# Side-chain swaps in a minibinder against a HAD-superfamily hydrolase-like protein

The surface this binder covers has two neighbouring parts. One is a stretch of strands and loops with exposed hydrophobic side chains and accessible backbone groups, and the other is a mostly helical patch where glutamates sit among nonpolar residues. Both belong to a HAD-superfamily subfamily IIA hydrolase-like protein from Alteromonadales.

Target sequence: MKIINGLKDIINDFDTFILDQWGVLHNGGEAFPEAIQALQFLKEHNKKVVILSNSGNTGKFSHTRLQDSGISRALYLDVLTSGEHMRHNFNSGKFKALGKNALFFSWDEDASVLEDCGLTESAIQDASFILCCGVARGDLSHYTNDLKLAYQRNLELVVSNPDLVAMNPDGSLKICPGSIAKAYQEMGGIVHWHGKPQSDIYKMCNELVGGWDRAIAVGDSLEHDIAGANGASISSLFITSGIHSTEISDQKSIVNLCNTFSVKPSYCTDWFKD

Starting binder, 67 residues: MQQYLDLFKSWNPVQKLSFVSLIRPRYQRLLKKLANGDAESDEEEETDREYVDFYDRVFEIAERDAQ

All structures and outcomes here are computed rather than measured, with effects on binding inferred from how each modelled interface rates. Each mutant is made from the best design so far, called the reference, and compared with it.

## 1. Y55K

This swap in binder helix 3 comes out far behind in the prediction. The tyrosine only grazes target M167 and G171, and lysine finds no lasting contact. Elsewhere, binder L22 gains target V165 and A166, while binder L7 loses target L140. So large a penalty for so marginal a contact suggests that the ring may support the binder's own packing.

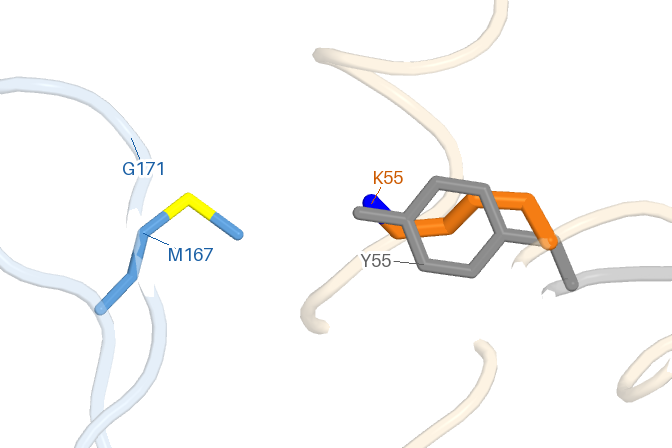
Y55K near target M167 and G171, with the old side chain gray, the new one orange and target residues blue. Throughout, dashed lines are the polar contacts of just the one model drawn; a bond that most other predictions lack is treated as absent in the text.

## 2. Y55W

Tryptophan at the same position is predicted to be damaging, though less so than lysine. It makes no persistent target contact, binder R26 loses its hydrogen bond to the target D170 backbone, and binder F54 leaves target L173. An aromatic ring may preserve part of tyrosine's role, with the larger indole fitting less well.

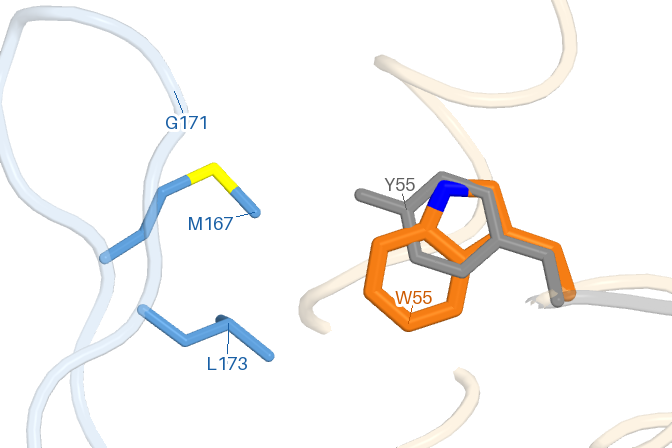
Y55W with target M167, G171 and L173.

## 3. F19G

Removing this helix 2 side chain puts the mutant far behind in the prediction. Phenylalanine lies against target V165 and L173, and glycine has nothing to cover them with. Binder Y4 also loses target V165, and new contacts from binder L22, Y51 and Y55 do not compensate. Lost hydrophobic burial is the likely cause, perhaps compounded by glycine's poor helix propensity.

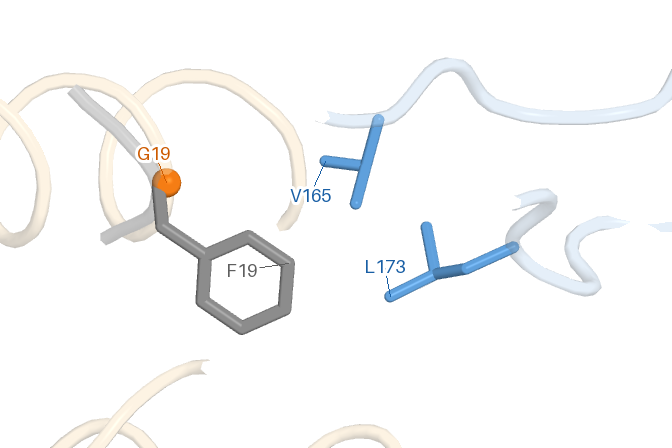
F19G beside target V165 and L173.

## 4. L22Y

The prediction rates this helix 2 swap as tolerated, with no advantage. Leucine touches target M167, whereas tyrosine also reaches A166 and I243 and hydrogen-bonds to the M167 backbone. Binder Y51 picks up target L173, but binder F19 loses it and binder L7 loses target L140. The gains and losses may cancel, and the starting design remains the reference.

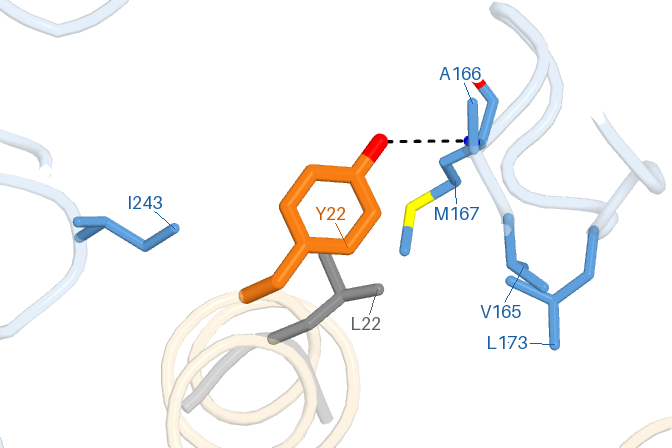
L22Y among target V165, A166, M167, L173 and I243.

## 5. Y4Q

Glutamine at this helix 1 position is predicted to be severely damaging. The tyrosine rests on target V165, L173, K174 and I175 and hydrogen-bonds to the backbone of L173 and K174. The mutant cannot be placed reliably on the target, so its contacts are unknown. A flexible polar amide is plausibly a poor cover for this largely hydrophobic patch.

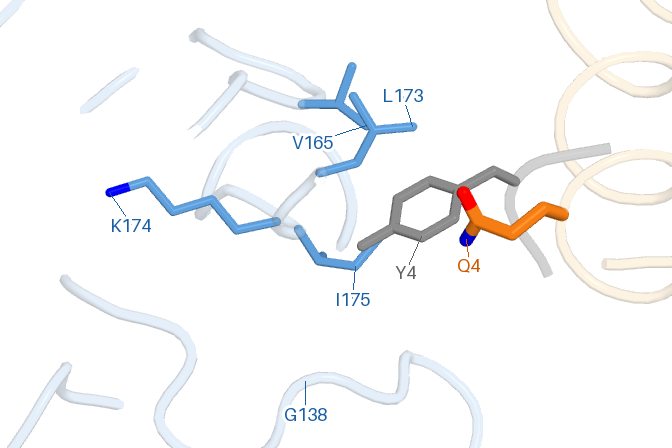
Y4Q laid onto the reference pose, with target G138, V165, L173, K174 and I175.

## 6. L22M

Methionine in this helix 2 position comes out ahead in the prediction. The side chain's contact shifts from target M167 to A166, which alone hardly explains the gain. A flexible, unbranched chain may settle against the strand more comfortably than leucine or tyrosine. L22M is carried forward in the new reference.

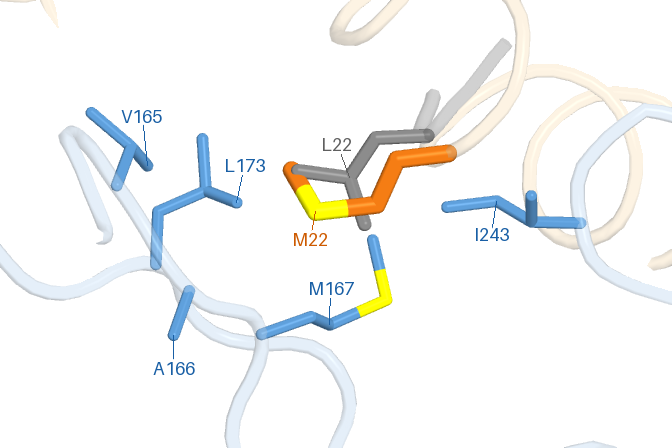
L22M among target V165, A166, M167, L173 and I243.

## 7. L17V

Shortening this helix 2 residue leaves the prediction about level, and the swap is not kept. Leucine reaches target L257, T260 and F261, while valine retains only F261. The contacts with L257 and T260 therefore appear dispensable.

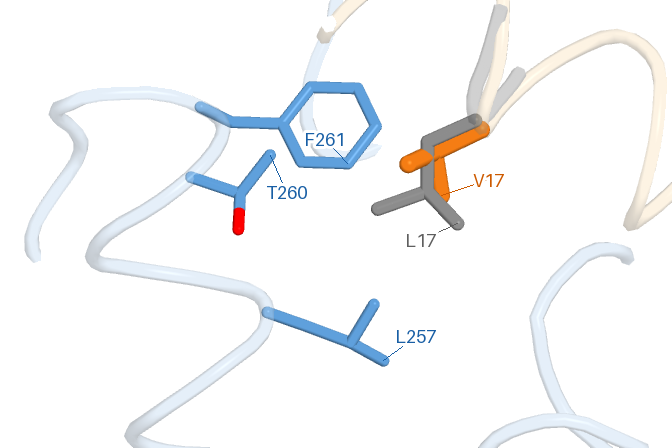
L17V facing target L257, T260 and F261.

## 8. V14T

Threonine near the start of helix 2 is predicted to be tolerated, leaving the reference unchanged. Valine sits against target E223 and F261, and threonine against T260 and F261. The two side chains have similar branched shapes, which probably lets either lean on the target's aromatic ring.

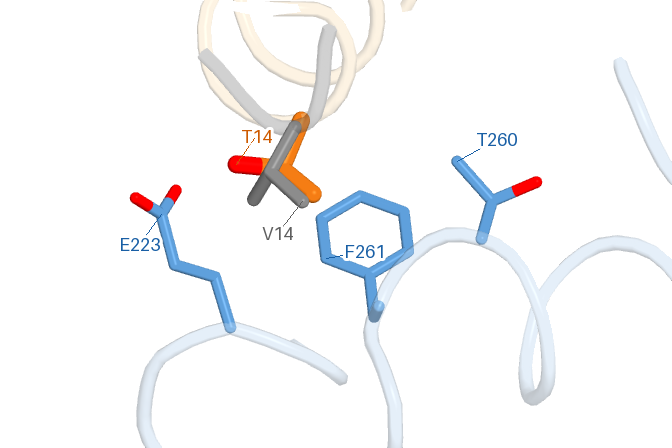
V14T with target E223, T260 and F261.

## 9. R26K

This charge-preserving swap in helix 2 falls behind in the prediction. Arginine lies along target M167 and G171 and hydrogen-bonds to the D170 backbone, whereas lysine keeps only M167. Positive charge alone seems insufficient, and the reach and hydrogen-bonding geometry of the guanidinium group likely suit this turn of the target.

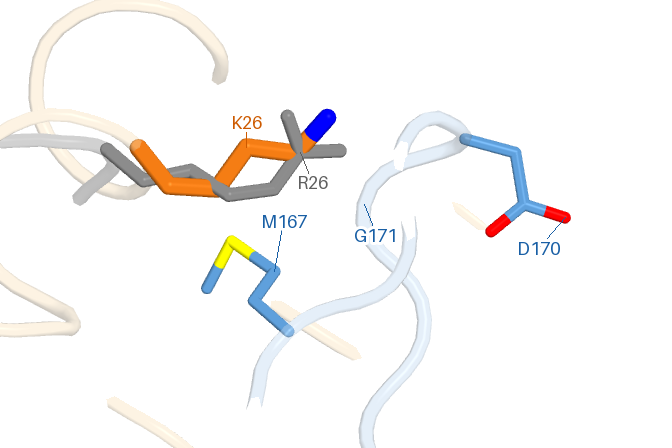
R26K beside target M167, D170 and G171.

## 10. Y4L

With leucine at this helix 1 position, the mutant comes out about even in the prediction and is not adopted. It still covers target V165, L173 and I175, but gives up K174 and the backbone hydrogen bonds. Nearby, binder Q3 trades its bond to target G138 for one to D139, and binder L7 gains target I175. Set beside Y4Q, this suggests that hydrophobic coverage matters more here than hydrogen bonding.

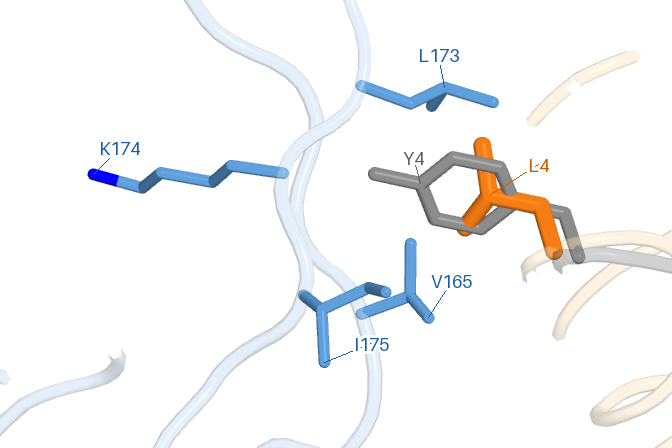
Y4L against target V165, L173, K174 and I175.

## 11. L17A

Alanine at this helix 2 site is predicted to be advantageous. Like valine, it keeps target F261 and drops L257 and T260. Here, though, binder S21, one turn along, gains a hydrogen bond to target E247, while binder L7 loses target L140. Alanine is smaller than valine and favors helices more, so it may let the helix seat better. L17A joins L22M in the reference.

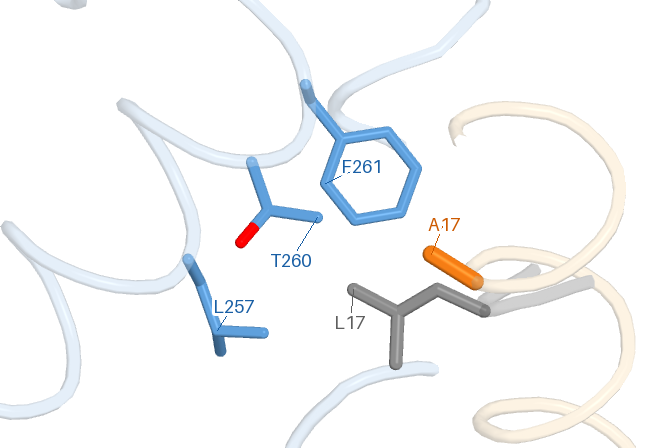
L17A facing target L257, T260 and F261.

## 12. R57E

Reversing this charge on helix 3 makes no appreciable difference to the prediction, so arginine stays. Neither side chain holds a contact with the target, which fits a position outside the interface.

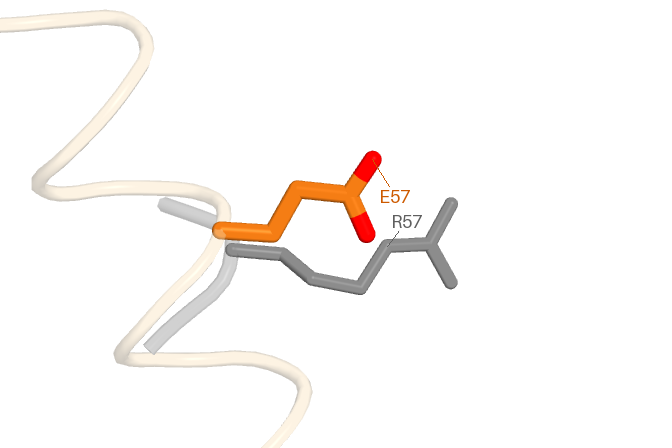
R57E, with no target residue near enough to draw.

## 13. F54L

This helix 3 mutant comes out ahead in the prediction. Phenylalanine rests on target L173, which leucine only brushes. Binder Y51 now lies against that target residue and hydrogen-bonds to its backbone, so the benefit may be indirect, with the smaller side chain making room for a neighbour. F54L is added to the reference.

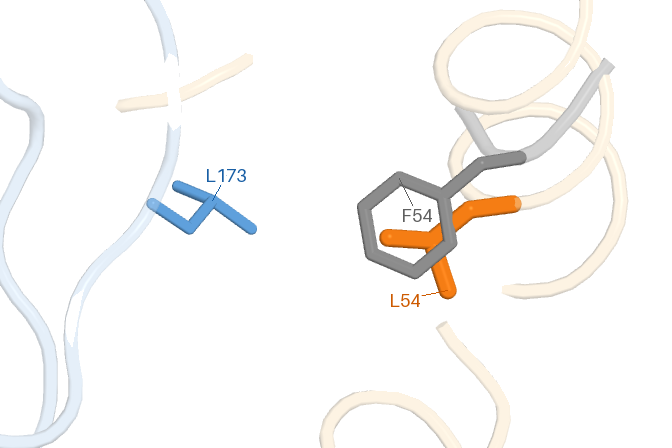
F54L next to target L173.

## 14. S21E

Glutamate in this helix 2 position is predicted to be strongly damaging. In the reference, serine nestles against target I243 and H244 and hydrogen-bonds to H244 and E247. Glutamate loses those interactions and presses against target E247, bringing negative charges together. Repulsion and added bulk probably both contribute.

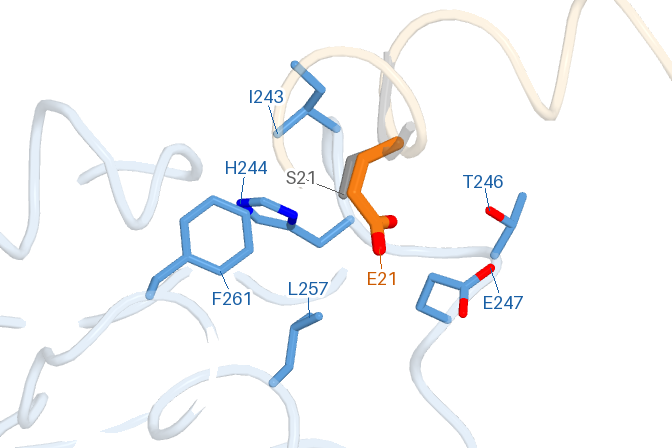
S21E among target I243, H244, T246, E247, L257 and F261.

## 15. S21K

Lysine at the same site also lands far behind in the prediction. It forms a salt bridge with target D220 and touches G242 and I243, but serine's hydrogen bonds are gone. Binder R24 also loses its packing against target T246 and E247, and binder Q15 leaves target K182. Since both charges fare badly, the site seems to need a small hydrogen-bonding residue.

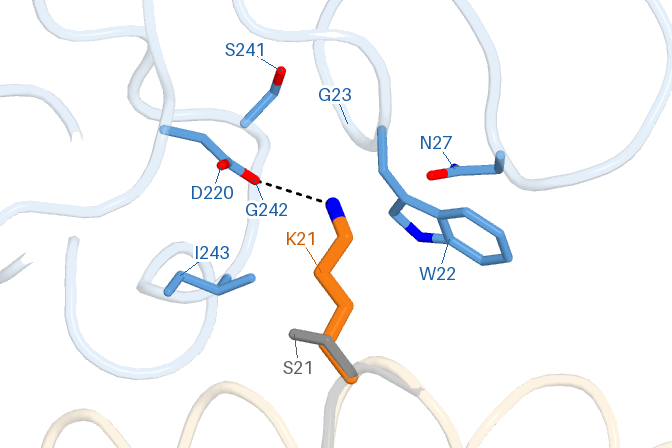
S21K with the reference binder laid onto the new pose, near target residues including D220, S241, G242 and I243.

## 16. W11F

A smaller ring in the loop between helices 1 and 2 is tolerated in the prediction, without displacing the reference. Tryptophan spans target L164, V165 and K182, while phenylalanine keeps only L164. Binder Q15 loses target K182, but binder S10 now hydrogen-bonds to it and binder M22 reaches target V165, which may offset the lost coverage.

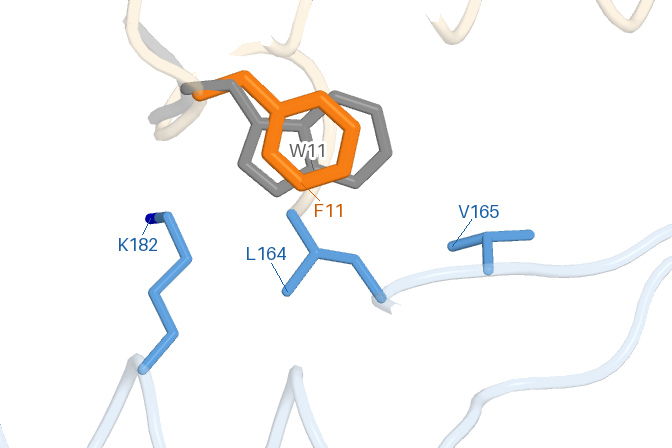
W11F with target L164, V165 and K182.

## 17. Q3H

Histidine near the start of helix 1 comes out roughly level in the prediction and is not retained. Glutamine hydrogen-bonds to the backbone of target G138 and L140 and touches I175. Histidine merely skims target G138, D139 and I175. Those bonds apparently add little, perhaps because water competes for them.

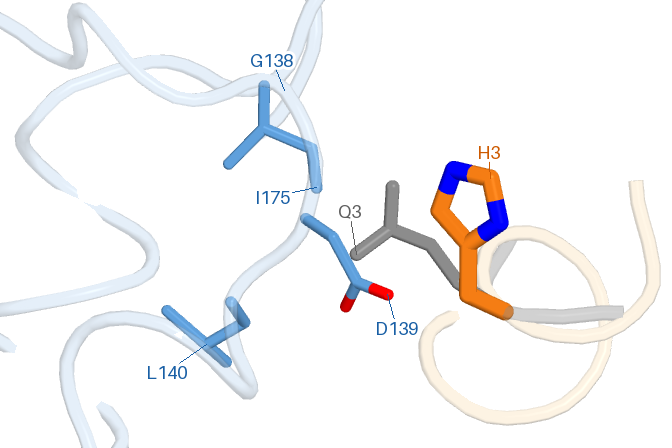
Q3H near target G138, D139, L140 and I175.

## What this target wants from a binder

The best design overall is L17A/L22M/F54L, which comes out far ahead of the start in the prediction and has a confidently modelled interface.

Final sequence: MQQYLDLFKSWNPVQKASFVSMIRPRYQRLLKKLANGDAESDEEEETDREYVDLYDRVFEIAERDAQ

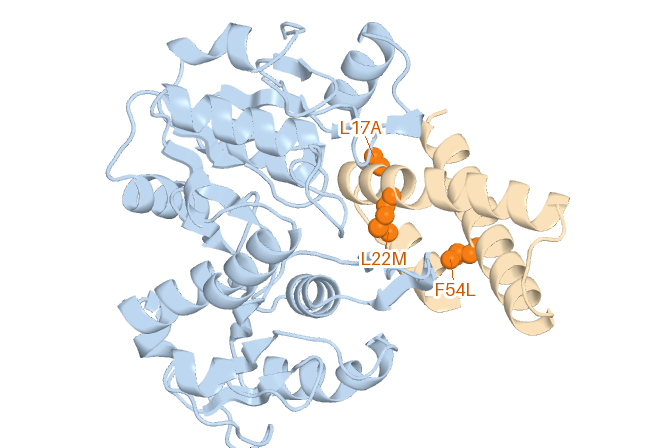
The final complex, with the target pale blue, the binder pale orange and the L17A/L22M/F54L side chains as orange spheres.

On the strands, the predictions favor hydrophobic cover over target V165, L173 and I175. Binder F19 and either tyrosine or leucine at position 4 supply it, with methionine preferred at 22 beside target A166. Arginine is favored over lysine at binder position 26, where it reaches the target D170 backbone. In helix 3, the preferred arrangement is leucine at 54, with Y51 and Y55 against target L173.

On the helical patch, the predictions favor small binder residues: alanine at 17 against target F261, and serine at 21 bonding to target H244 and E247. Binder positions 3, 11, 14 and 57 each tolerate the one alternative tried.

The binder swaps to avoid are glutamine at 4, glycine at 19, a long charged residue of either sign at 21, and lysine or tryptophan at 55. Extra contacts alone are a poor guide, since a smaller side chain can improve the predicted interface while touching less of the target itself.